Engineer: Which surface does this nanobody cover on its target, a PARP12-like mono-ADP-ribosyltransferase from Schistocerca?

Target sequence: MAVILQEHWKCSDTAMEELALRHLPPSWTDTSSNEVEVAVGDISVHMPHDLQVTSVVKVVNPYLWCCYQLKKAEYVNRYGSAKEMTLYHATSRDNMESIITNNLNWRCSERVRYGQGISFSPSTTYANFYSKYNFDYKWKNRTDMAMIVATVLVNNTAEGNNTNIVPPTGSDTTIGDHYQVYVKHCDNEFYPEYIIYYKIYIDDNF

Starting nanobody: QVQLVESGGGLVQPGRSLRLSCAASGYDDIIFRAAWYRQAPGKQRELVASILVDGSTDYADSVKGRFTISRDNGKNTVYLQMNSLKPEDTAVYYCNVNFEEYWGQGTQVTVSS

In silico complex, binder last:
């Protein structure tokens, strides 16, 4: 199993420090917790053997966490509750420094079948296959990949299409392929909990 | 040249079964996802069932419990076992691999008494 590394965002803003202290998960302050070992076990169950994990990184970014918690509170105000899903997003390893710092950014999306936004899947296999890099480069490029394990706000869904730039009225999320794709259109409605670095091994000829 | 050939359709009475097959020839990529779609006259093509390379499956609510998708990796063949057929299952059935824009002729399934 890969070595788990934590990525710590530097906190240099007093206002952000105050927000972070009030809303930090307890596990972020407990250096003796076995939470990371449990998370690695859970991740191993969800990553098929064809997606060979090389390392797992826990993302600890108090700014992004506070932004997510504020959006979650807005969901509670809007809907009476906030529903969270664990969803996956696969992309090139090269994007991780930006994602750890700034979160996933839908403005970088070129084309999305079920709406213009960040696409997630509840299946790591589906997320890997649906990744722009694997879909567009599957024959030429079996480079190191990154799978983001995200907590995502999903209260009300509607079927999406390639013309959606915001969710349909009354929904916050578009879906596709019978709930194998969830598209988020607004910032901070997701938090990148873990990054799974992996390589793709595909069974050879028979 | 990639070709998808669907077969196994026919005219059957309600409550009967059919087994559809799809052979993918000339396809030299890894099939990460295979799926069956159907299109009734005047309606949009809709997903019926899909199967991923890890064996996990997904079904439309209207067919869940009655239909079973499977694949034979050694033969690049995808199957749809359709049990307890209903008149509303009447459609042309198409297979698809990896969201490719290739479509075959499809196979007609007609369920009527």
């Amino acid at each position: 199993m890969a070595v788990i590394l934590q990525e710590h965002w530097k906190c240099s803003d007093t206002a952000m420090e105050e927000l972070a202290l009030r809303h930090l998960p307890p596990s972020w302050t407990d250096t003796s917790s076995n939470e990371v070992e449990v998370a690695v076990g859970d991740i191993s169950v969800h990553m098929p053997h064809d997606l060979q994990v090389t390392s797992v990184v826990k993302v600890v970014n108090p700014y992004l966490w506070c932004c997510y918690q504020l959006k979650k509170a807005e969901y509670v105000n809007r809907y009476g509750s906030a529903k969270e899903m664990t969803l996956y997003h696969a992309t090139s390893r090269d994007n991780m420094e930006s994602i750890i710092t700034n979160n996933l950014n839908w403005r970088c999306s070129e084309r999305v079948r079920y709406g213009q936004g960040i696409s997630f899947s509840p299946s790591t296999t589906y997320a890997n296959f649906y990744s722009k890099y694997n879909f567009d480069y599957k024959w030429k490029n079996r480079t190191d990949m990154a799978m983001i394990v995200a907590t995502v706000l999903v209260n009300n869904t509607a079927e999406g299409n390639n013309t959606n730039i915001v969710p349909p009225t009354g929904s916050d999320t578009t879906i596709g392929d019978h709930y194998q794709v969830y598209v988020k259109h607004c910032d901070n409605e997701f938090y990148p909990e873990y990054i799974i670095y992996y390589k793709i091994y595909i069974d050879d000829n028979f | 040249q990639v070709q998808l050939v669907e077969s196994g359709g026919g005219l059957v009475q309600p409550g009967r079964s059919l087994r559809l097959s799809c052979a993918a020839s000339g396809y030299d990529d890894i099939i990460f996802r295979a799926a069956w779609y159907r299109q009734a006259p005047g309606k949009q093509r809709e997903l019926v069932a899909s199967i991923l390379v890890d064996g996990s499956t997904d079904y439309a609510d209207s067919v869940k419990g009655r239909f079973t998708i499977s694949r034979d990796n050694g033969k690049n063949t995808v199957y749809l076992q359709m049990n307890s057929l209903k008149p509303e299952d009447t459609a042309v059935y198409y297979c698809n691999v990896n969201f490719e824009e290739y479509w075959g002729q499809g196979t007609q399934v007609t369920v009527s008494s």

Analyst: It covers an aromatic-rich helical patch and nearby polar and charged residues. All structures and binding effects here are computed, not measured. Numbering runs sequentially along each chain, without an antibody scheme.

Engineer: The first trial changes the binder's phenylalanine 32 to leucine and aspartate 58 to glutamate. What happens?

Analyst: Phe32, in CDR1, rests against target Phe129, while Asp58, in CDR2, hydrogen-bonds to target His178. Predicted affinity falls sharply, and no reliable pose emerges. Losing the ring or lengthening the acid could be responsible.

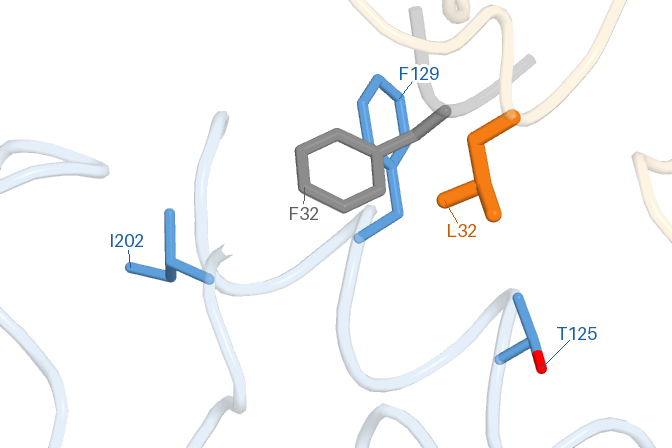
Phenylalanine 32 to leucine near target Thr125, Phe129 and Ile202, with the old side chain gray, the new orange and target residues blue. Here and below, any dashes link polar atoms that lie close in one sampled model; the text follows the consensus of the predictions, so the two can differ.

Engineer: What about tyrosine 59 to asparagine?

Analyst: This CDR2 tyrosine only grazes target His178. The substitution is predicted to be tolerated, without improving on the start, which stays the running best. Asparagine grazes the same histidine, so the ring seems dispensable.

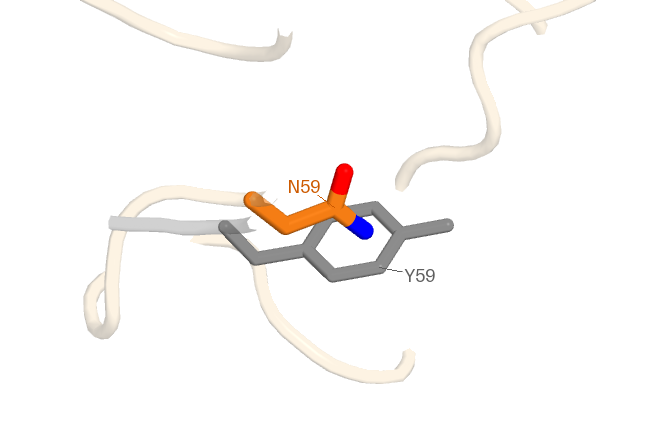
Tyrosine 59 to asparagine, with no target residue close enough to draw.

Engineer: And isoleucine 30 to valine, phenylalanine 32 to proline and serine 50 to glycine?

Analyst: In CDR1, Ile30 touches target Ile202 and Phe32 meets target Phe129; in CDR2, Ser50 hydrogen-bonds to target Gln180. The combination is predicted to be severely damaging. Its placement is uncertain, perhaps because all three contacts are trimmed and proline constrains the loop.

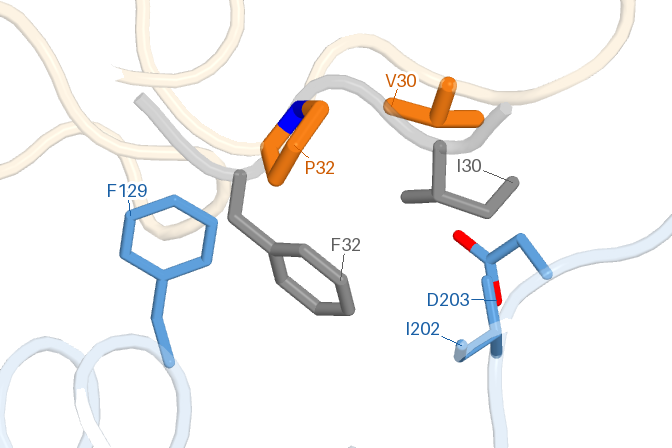
Isoleucine 30 to valine and phenylalanine 32 to proline, near target Phe129 and Ile202.

Engineer: How does glutamate 100 to tyrosine fare?

Analyst: Glu100, in CDR3, has no lasting target contact. The variant is a much poorer predicted binder, with no dependable pose. Contacts don't explain this, though charge or size may matter here.

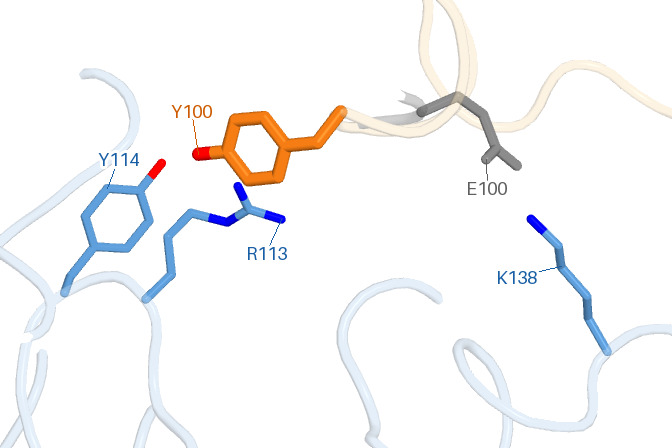
Glutamate 100 to tyrosine near target Arg113, Tyr114 and Lys138.

Engineer: Next come arginine 33 to tyrosine, aspartate 58 to serine and tyrosine 59 to asparagine.

Analyst: Arg33, in CDR1, forms a salt bridge with target Asp177, Asp58 bonds to target His178, and Tyr59 brushes it. Predicted affinity rises, making this the running best. Tyr33 hydrogen-bonds to Asp177 and packs against target Tyr126 and Phe129, while Ser58 keeps the histidine bond. The binder's backbone also bonds to His178 at Leu47 and Ala60. Since Asn59 alone is neutral, the other two probably supply the gain, in unknown shares.

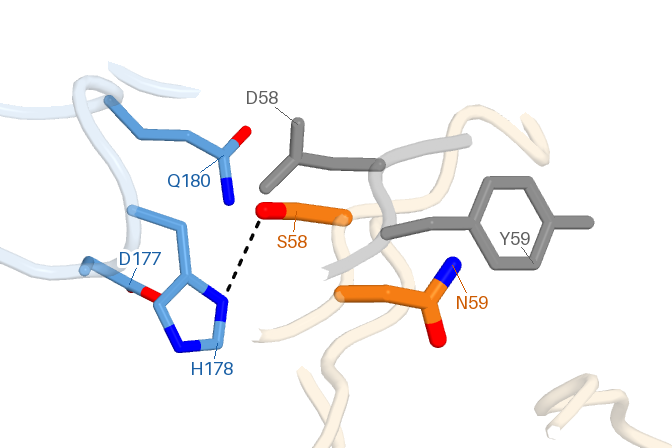
Aspartate 58 to serine and tyrosine 59 to asparagine, near target Asp177, His178 and Gln180.

Engineer: What does serine 50 to lysine do?

Analyst: Ser50 makes the hydrogen bond to target Gln180. The predicted effect is strongly negative, leaving no credible pose. A long, charged side chain probably cannot fit where the small hydroxyl sits.

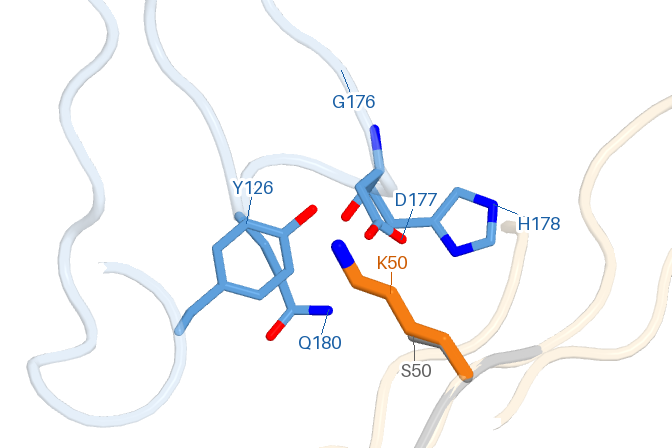
Serine 50 to lysine near target Asp177, His178 and Gln180.

Engineer: And phenylalanine 32 to tyrosine?

Analyst: Phe32 now lies against target Phe129 and Ile202. The substitution is predicted to be advantageous and joins the running best. Tyrosine keeps the aromatic contact with Phe129 but leaves Ile202, so the contacts don't account for the gain.

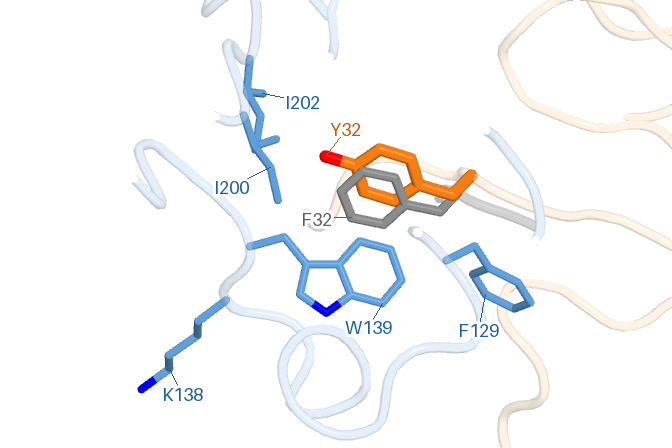
Phenylalanine 32 to tyrosine near target Phe129, Trp139 and Ile202.

Engineer: What about tyrosine 33 to methionine with phenylalanine 99 to methionine?

Analyst: Tyr33 bonds to target Asp177 and touches Tyr126 and Phe129; Phe99, in CDR3, nestles among target Arg113, Phe129, Tyr130 and Phe135. Predicted affinity falls steeply. Both methionines still reach the aromatic patch, but the Asp177 bond disappears. That loss, or flexible chains replacing flat rings, may explain it.

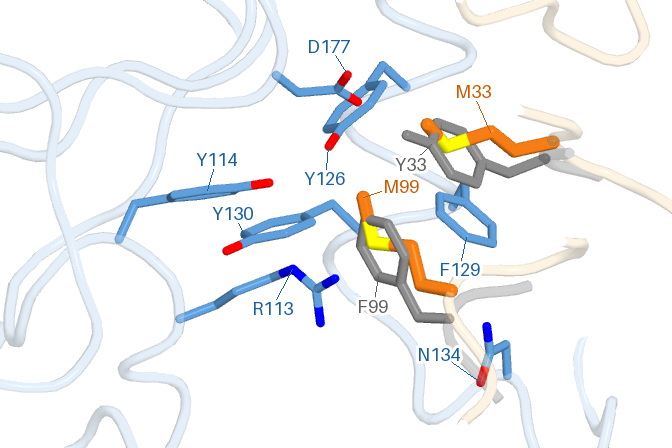
Tyrosine 33 to methionine and phenylalanine 99 to methionine, near target Tyr126, Phe129, Tyr130 and Asp177.

Engineer: How about asparagine 98 to phenylalanine?

Analyst: Asn98, in CDR3, leans on target Phe129. This is a far poorer predicted binder. The new ring only skims target Phe135, and both it and binder Tyr33 end up off Phe129, suggesting that the bulk disturbs neighboring packing.

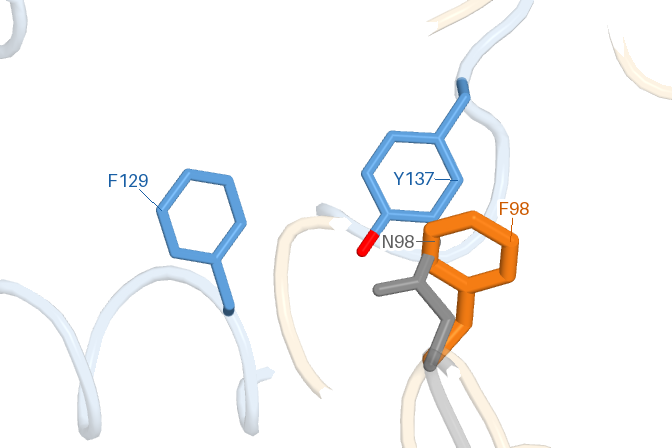
Asparagine 98 to phenylalanine near target Phe129 and Tyr137.

Engineer: Now take aspartate 29 to leucine, aspartate 54 to glutamate and asparagine 98 to leucine.

Analyst: Asp29, in CDR1, has no stable partner at this stage. Asp54, in CDR2, hydrogen-bonds to target Thr125, and Asn98 touches target Phe129. The set is predicted to be very damaging, and no trustworthy pose results. Displacing short polar groups may be the cause, but no single substitution can be blamed.

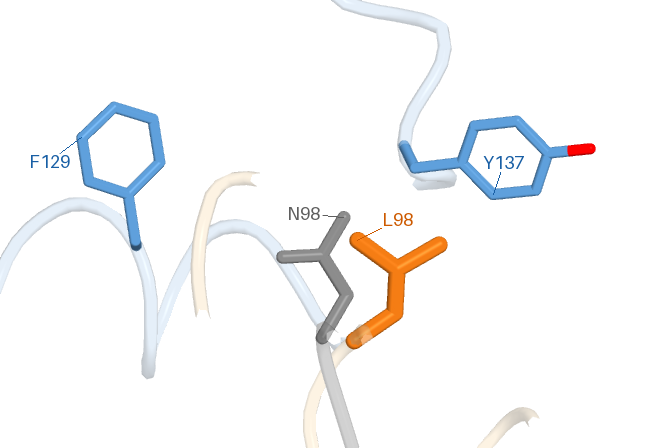
Asparagine 98 to leucine near target Phe129 and Tyr137.

Engineer: What follows from serine 50 to threonine and glutamate 100 to aspartate?

Analyst: Ser50 bonds to target Gln180, while Glu100 still lacks a steady partner. The predicted effect is positive, and both enter the running best. Threonine preserves the hydrogen bond, and Asp100 forms a salt bridge with target Arg113 and packs against Tyr133. The shorter acid may position its charge better, although threonine could contribute too.

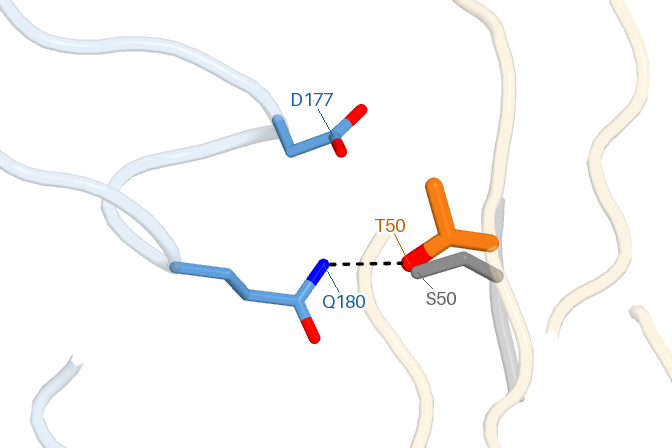
Serine 50 to threonine near target Asp177 and Gln180.

Engineer: Consider aspartate 29 to isoleucine, serine 58 to aspartate and phenylalanine 99 to histidine.

Analyst: Asp29 now pairs with target Lys132, Ser58 bonds to target His178, and Phe99 sits among target Arg113, Tyr126, Phe129, Tyr130 and Tyr133. Predicted affinity falls a long way, with no settled pose. Removing a salt bridge, restoring an acid near target Asp177 and putting a polar ring in the aromatic cluster are all plausible costs.

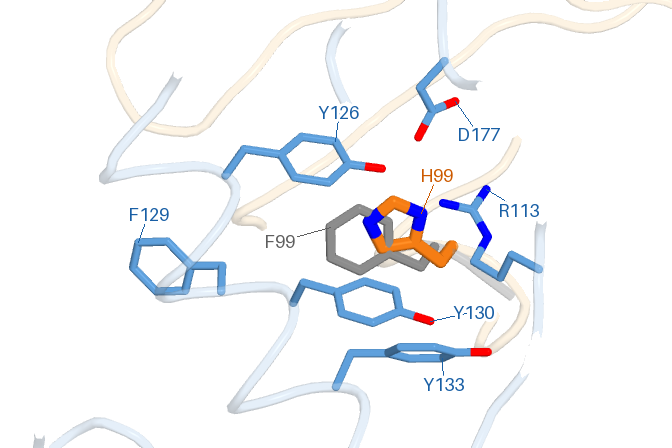
Phenylalanine 99 to histidine near target Arg113, Tyr126, Phe129, Tyr130 and Tyr133.

Engineer: And isoleucine 30 to valine, tyrosine 32 to asparagine and aspartate 100 to asparagine?

Analyst: Ile30 touches target Trp139, Tyr32 lies against target Phe129 and Lys132, and Asp100 pairs with target Arg113. The result is a much poorer predicted binder that cannot be placed reliably. Reduced packing and the missing charge may both contribute.

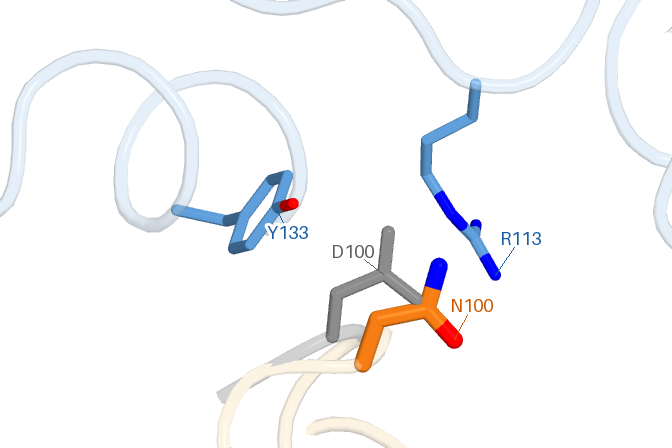
Aspartate 100 to asparagine near target Arg113 and Tyr133.

Engineer: What does leucine 52 to glutamine do?

Analyst: Leu52, in CDR2, packs against target Thr125 and Tyr126. The substitution is predicted to be highly damaging. The binder adopts a different pose, where glutamine hydrogen-bonds to Thr125 but leaves Tyr126. Nonpolar packing here seems more valuable than another hydrogen bond.

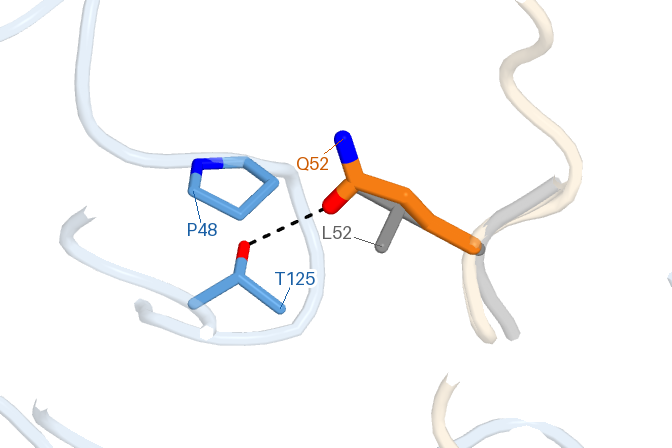
Leucine 52 to glutamine near target Pro48 and Thr125.

Engineer: How does aspartate 29 to tyrosine fare?

Analyst: Asp29 holds the salt bridge to target Lys132. Predicted affinity falls, though less drastically. Tyrosine finds no steady partner, the pose shifts, and binder Asp100 loses its bridge to target Arg113. The acid may help hold the whole binder in position.

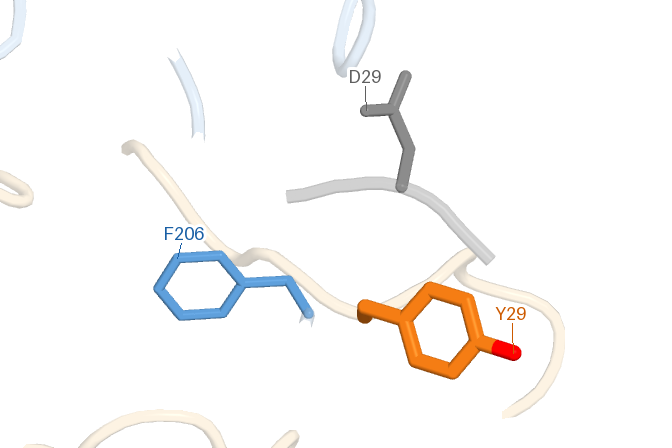
Aspartate 29 to tyrosine near target Phe206.

Engineer: What about aspartate 28 to leucine, leucine 52 to phenylalanine and phenylalanine 99 to tyrosine?

Analyst: Asp28, in CDR1, makes no consistent contact, Leu52 meets target Thr125 and Tyr126, and Phe99 occupies the target's aromatic cluster. The predicted effect is heavily negative, with no convincing pose. Enlarging two packed side chains may crowd the interface, though the lost acid could also matter.

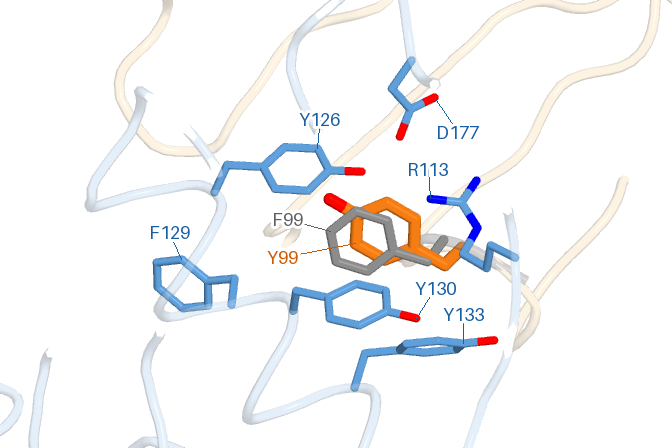
Phenylalanine 99 to tyrosine near target Arg113, Tyr126, Phe129 and Tyr130.

Engineer: And tyrosine 33 to histidine?

Analyst: Tyr33 packs against target Tyr126 and hydrogen-bonds to target Asp177. Histidine gives a far poorer predicted binder. It keeps both contacts, yet binder Asp29 and Tyr32 lose target Lys132, and binder Phe99 loses target Tyr133. The smaller ring may seat the binder differently.

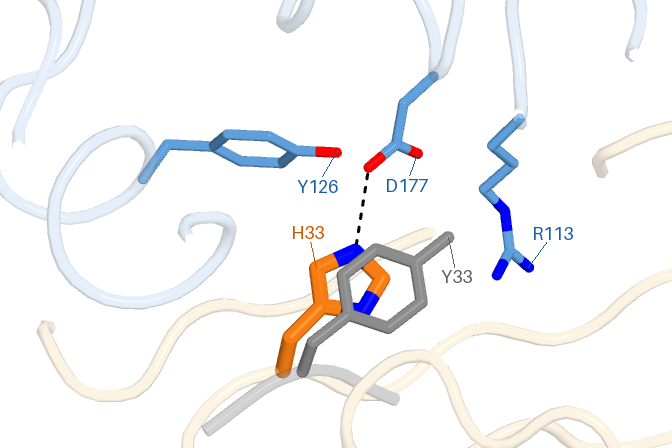
Tyrosine 33 to histidine near target Arg113, Tyr126 and Asp177.

Engineer: What happens with tyrosine 32 to aspartate?

Analyst: Tyr32 rests on target Phe129 and Lys132. Predicted affinity falls sharply. Aspartate still touches Phe129, hydrogen-bonds to target Tyr133 and forms a salt bridge with Lys132, but binder Asp29 loses its own bridge there. Trading one bridge for another apparently cannot replace the ring.

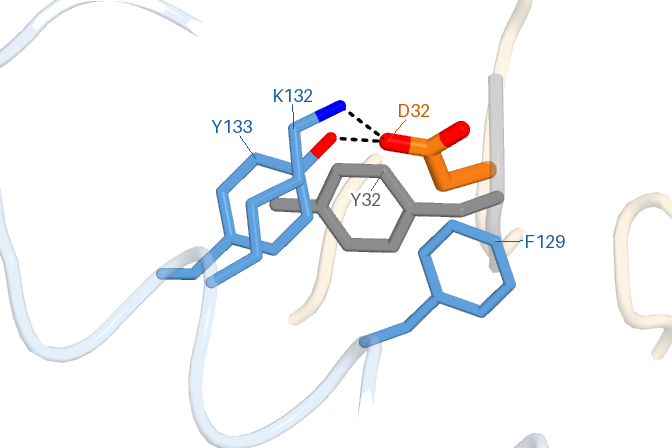
Tyrosine 32 to aspartate near target Phe129, Lys132 and Tyr133.

Engineer: Which design is best overall?

Analyst: The one carrying Tyr32, Tyr33, Thr50, Ser58, Asn59 and Asp100. It is a far better predicted binder than the start, with a confidently modelled interface.

Final nanobody: QVQLVESGGGLVQPGRSLRLSCAASGYDDIIYYAAWYRQAPGKQRELVATILVDGSTSNADSVKGRFTISRDNGKNTVYLQMNSLKPEDTAVYYCNVNFDEYWGQGTQVTVSS

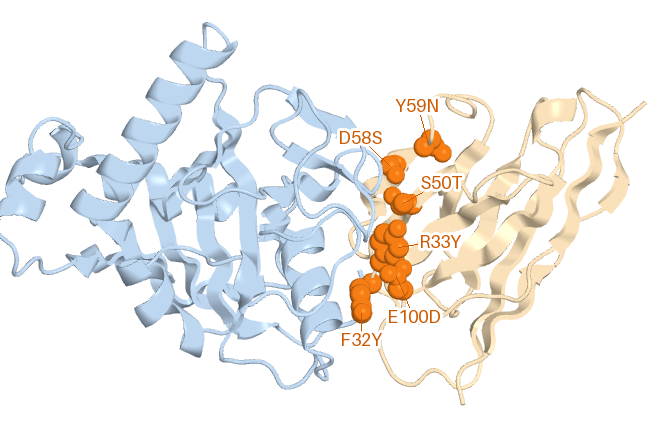
The final complex, with the target pale blue, the binder pale orange and side chains that differ from the start as orange spheres.

Engineer: So what does this target want from a binder?

Analyst: The predictions favor rings and nonpolar side chains against its aromatic patch: tyrosine at binder position 32 against Phe129, tyrosine at 33 reaching Tyr126 and Asp177, leucine at 52 against Tyr126, and phenylalanine at 99 within the cluster. Around that core, they favor short polar side chains: aspartates at 29 and 100 for target Lys132 and Arg113, threonine at 50 for Gln180, aspartate at 54 for Thr125, and serine at 58 for His178. Support for several of these comes only from combined substitutions.

They disfavor lysine at 50, bulky rings at 29, 98 or 100, and swapping the side chains at 32, 33 or 52 for more polar ones, even when the replacement makes a hydrogen bond or salt bridge.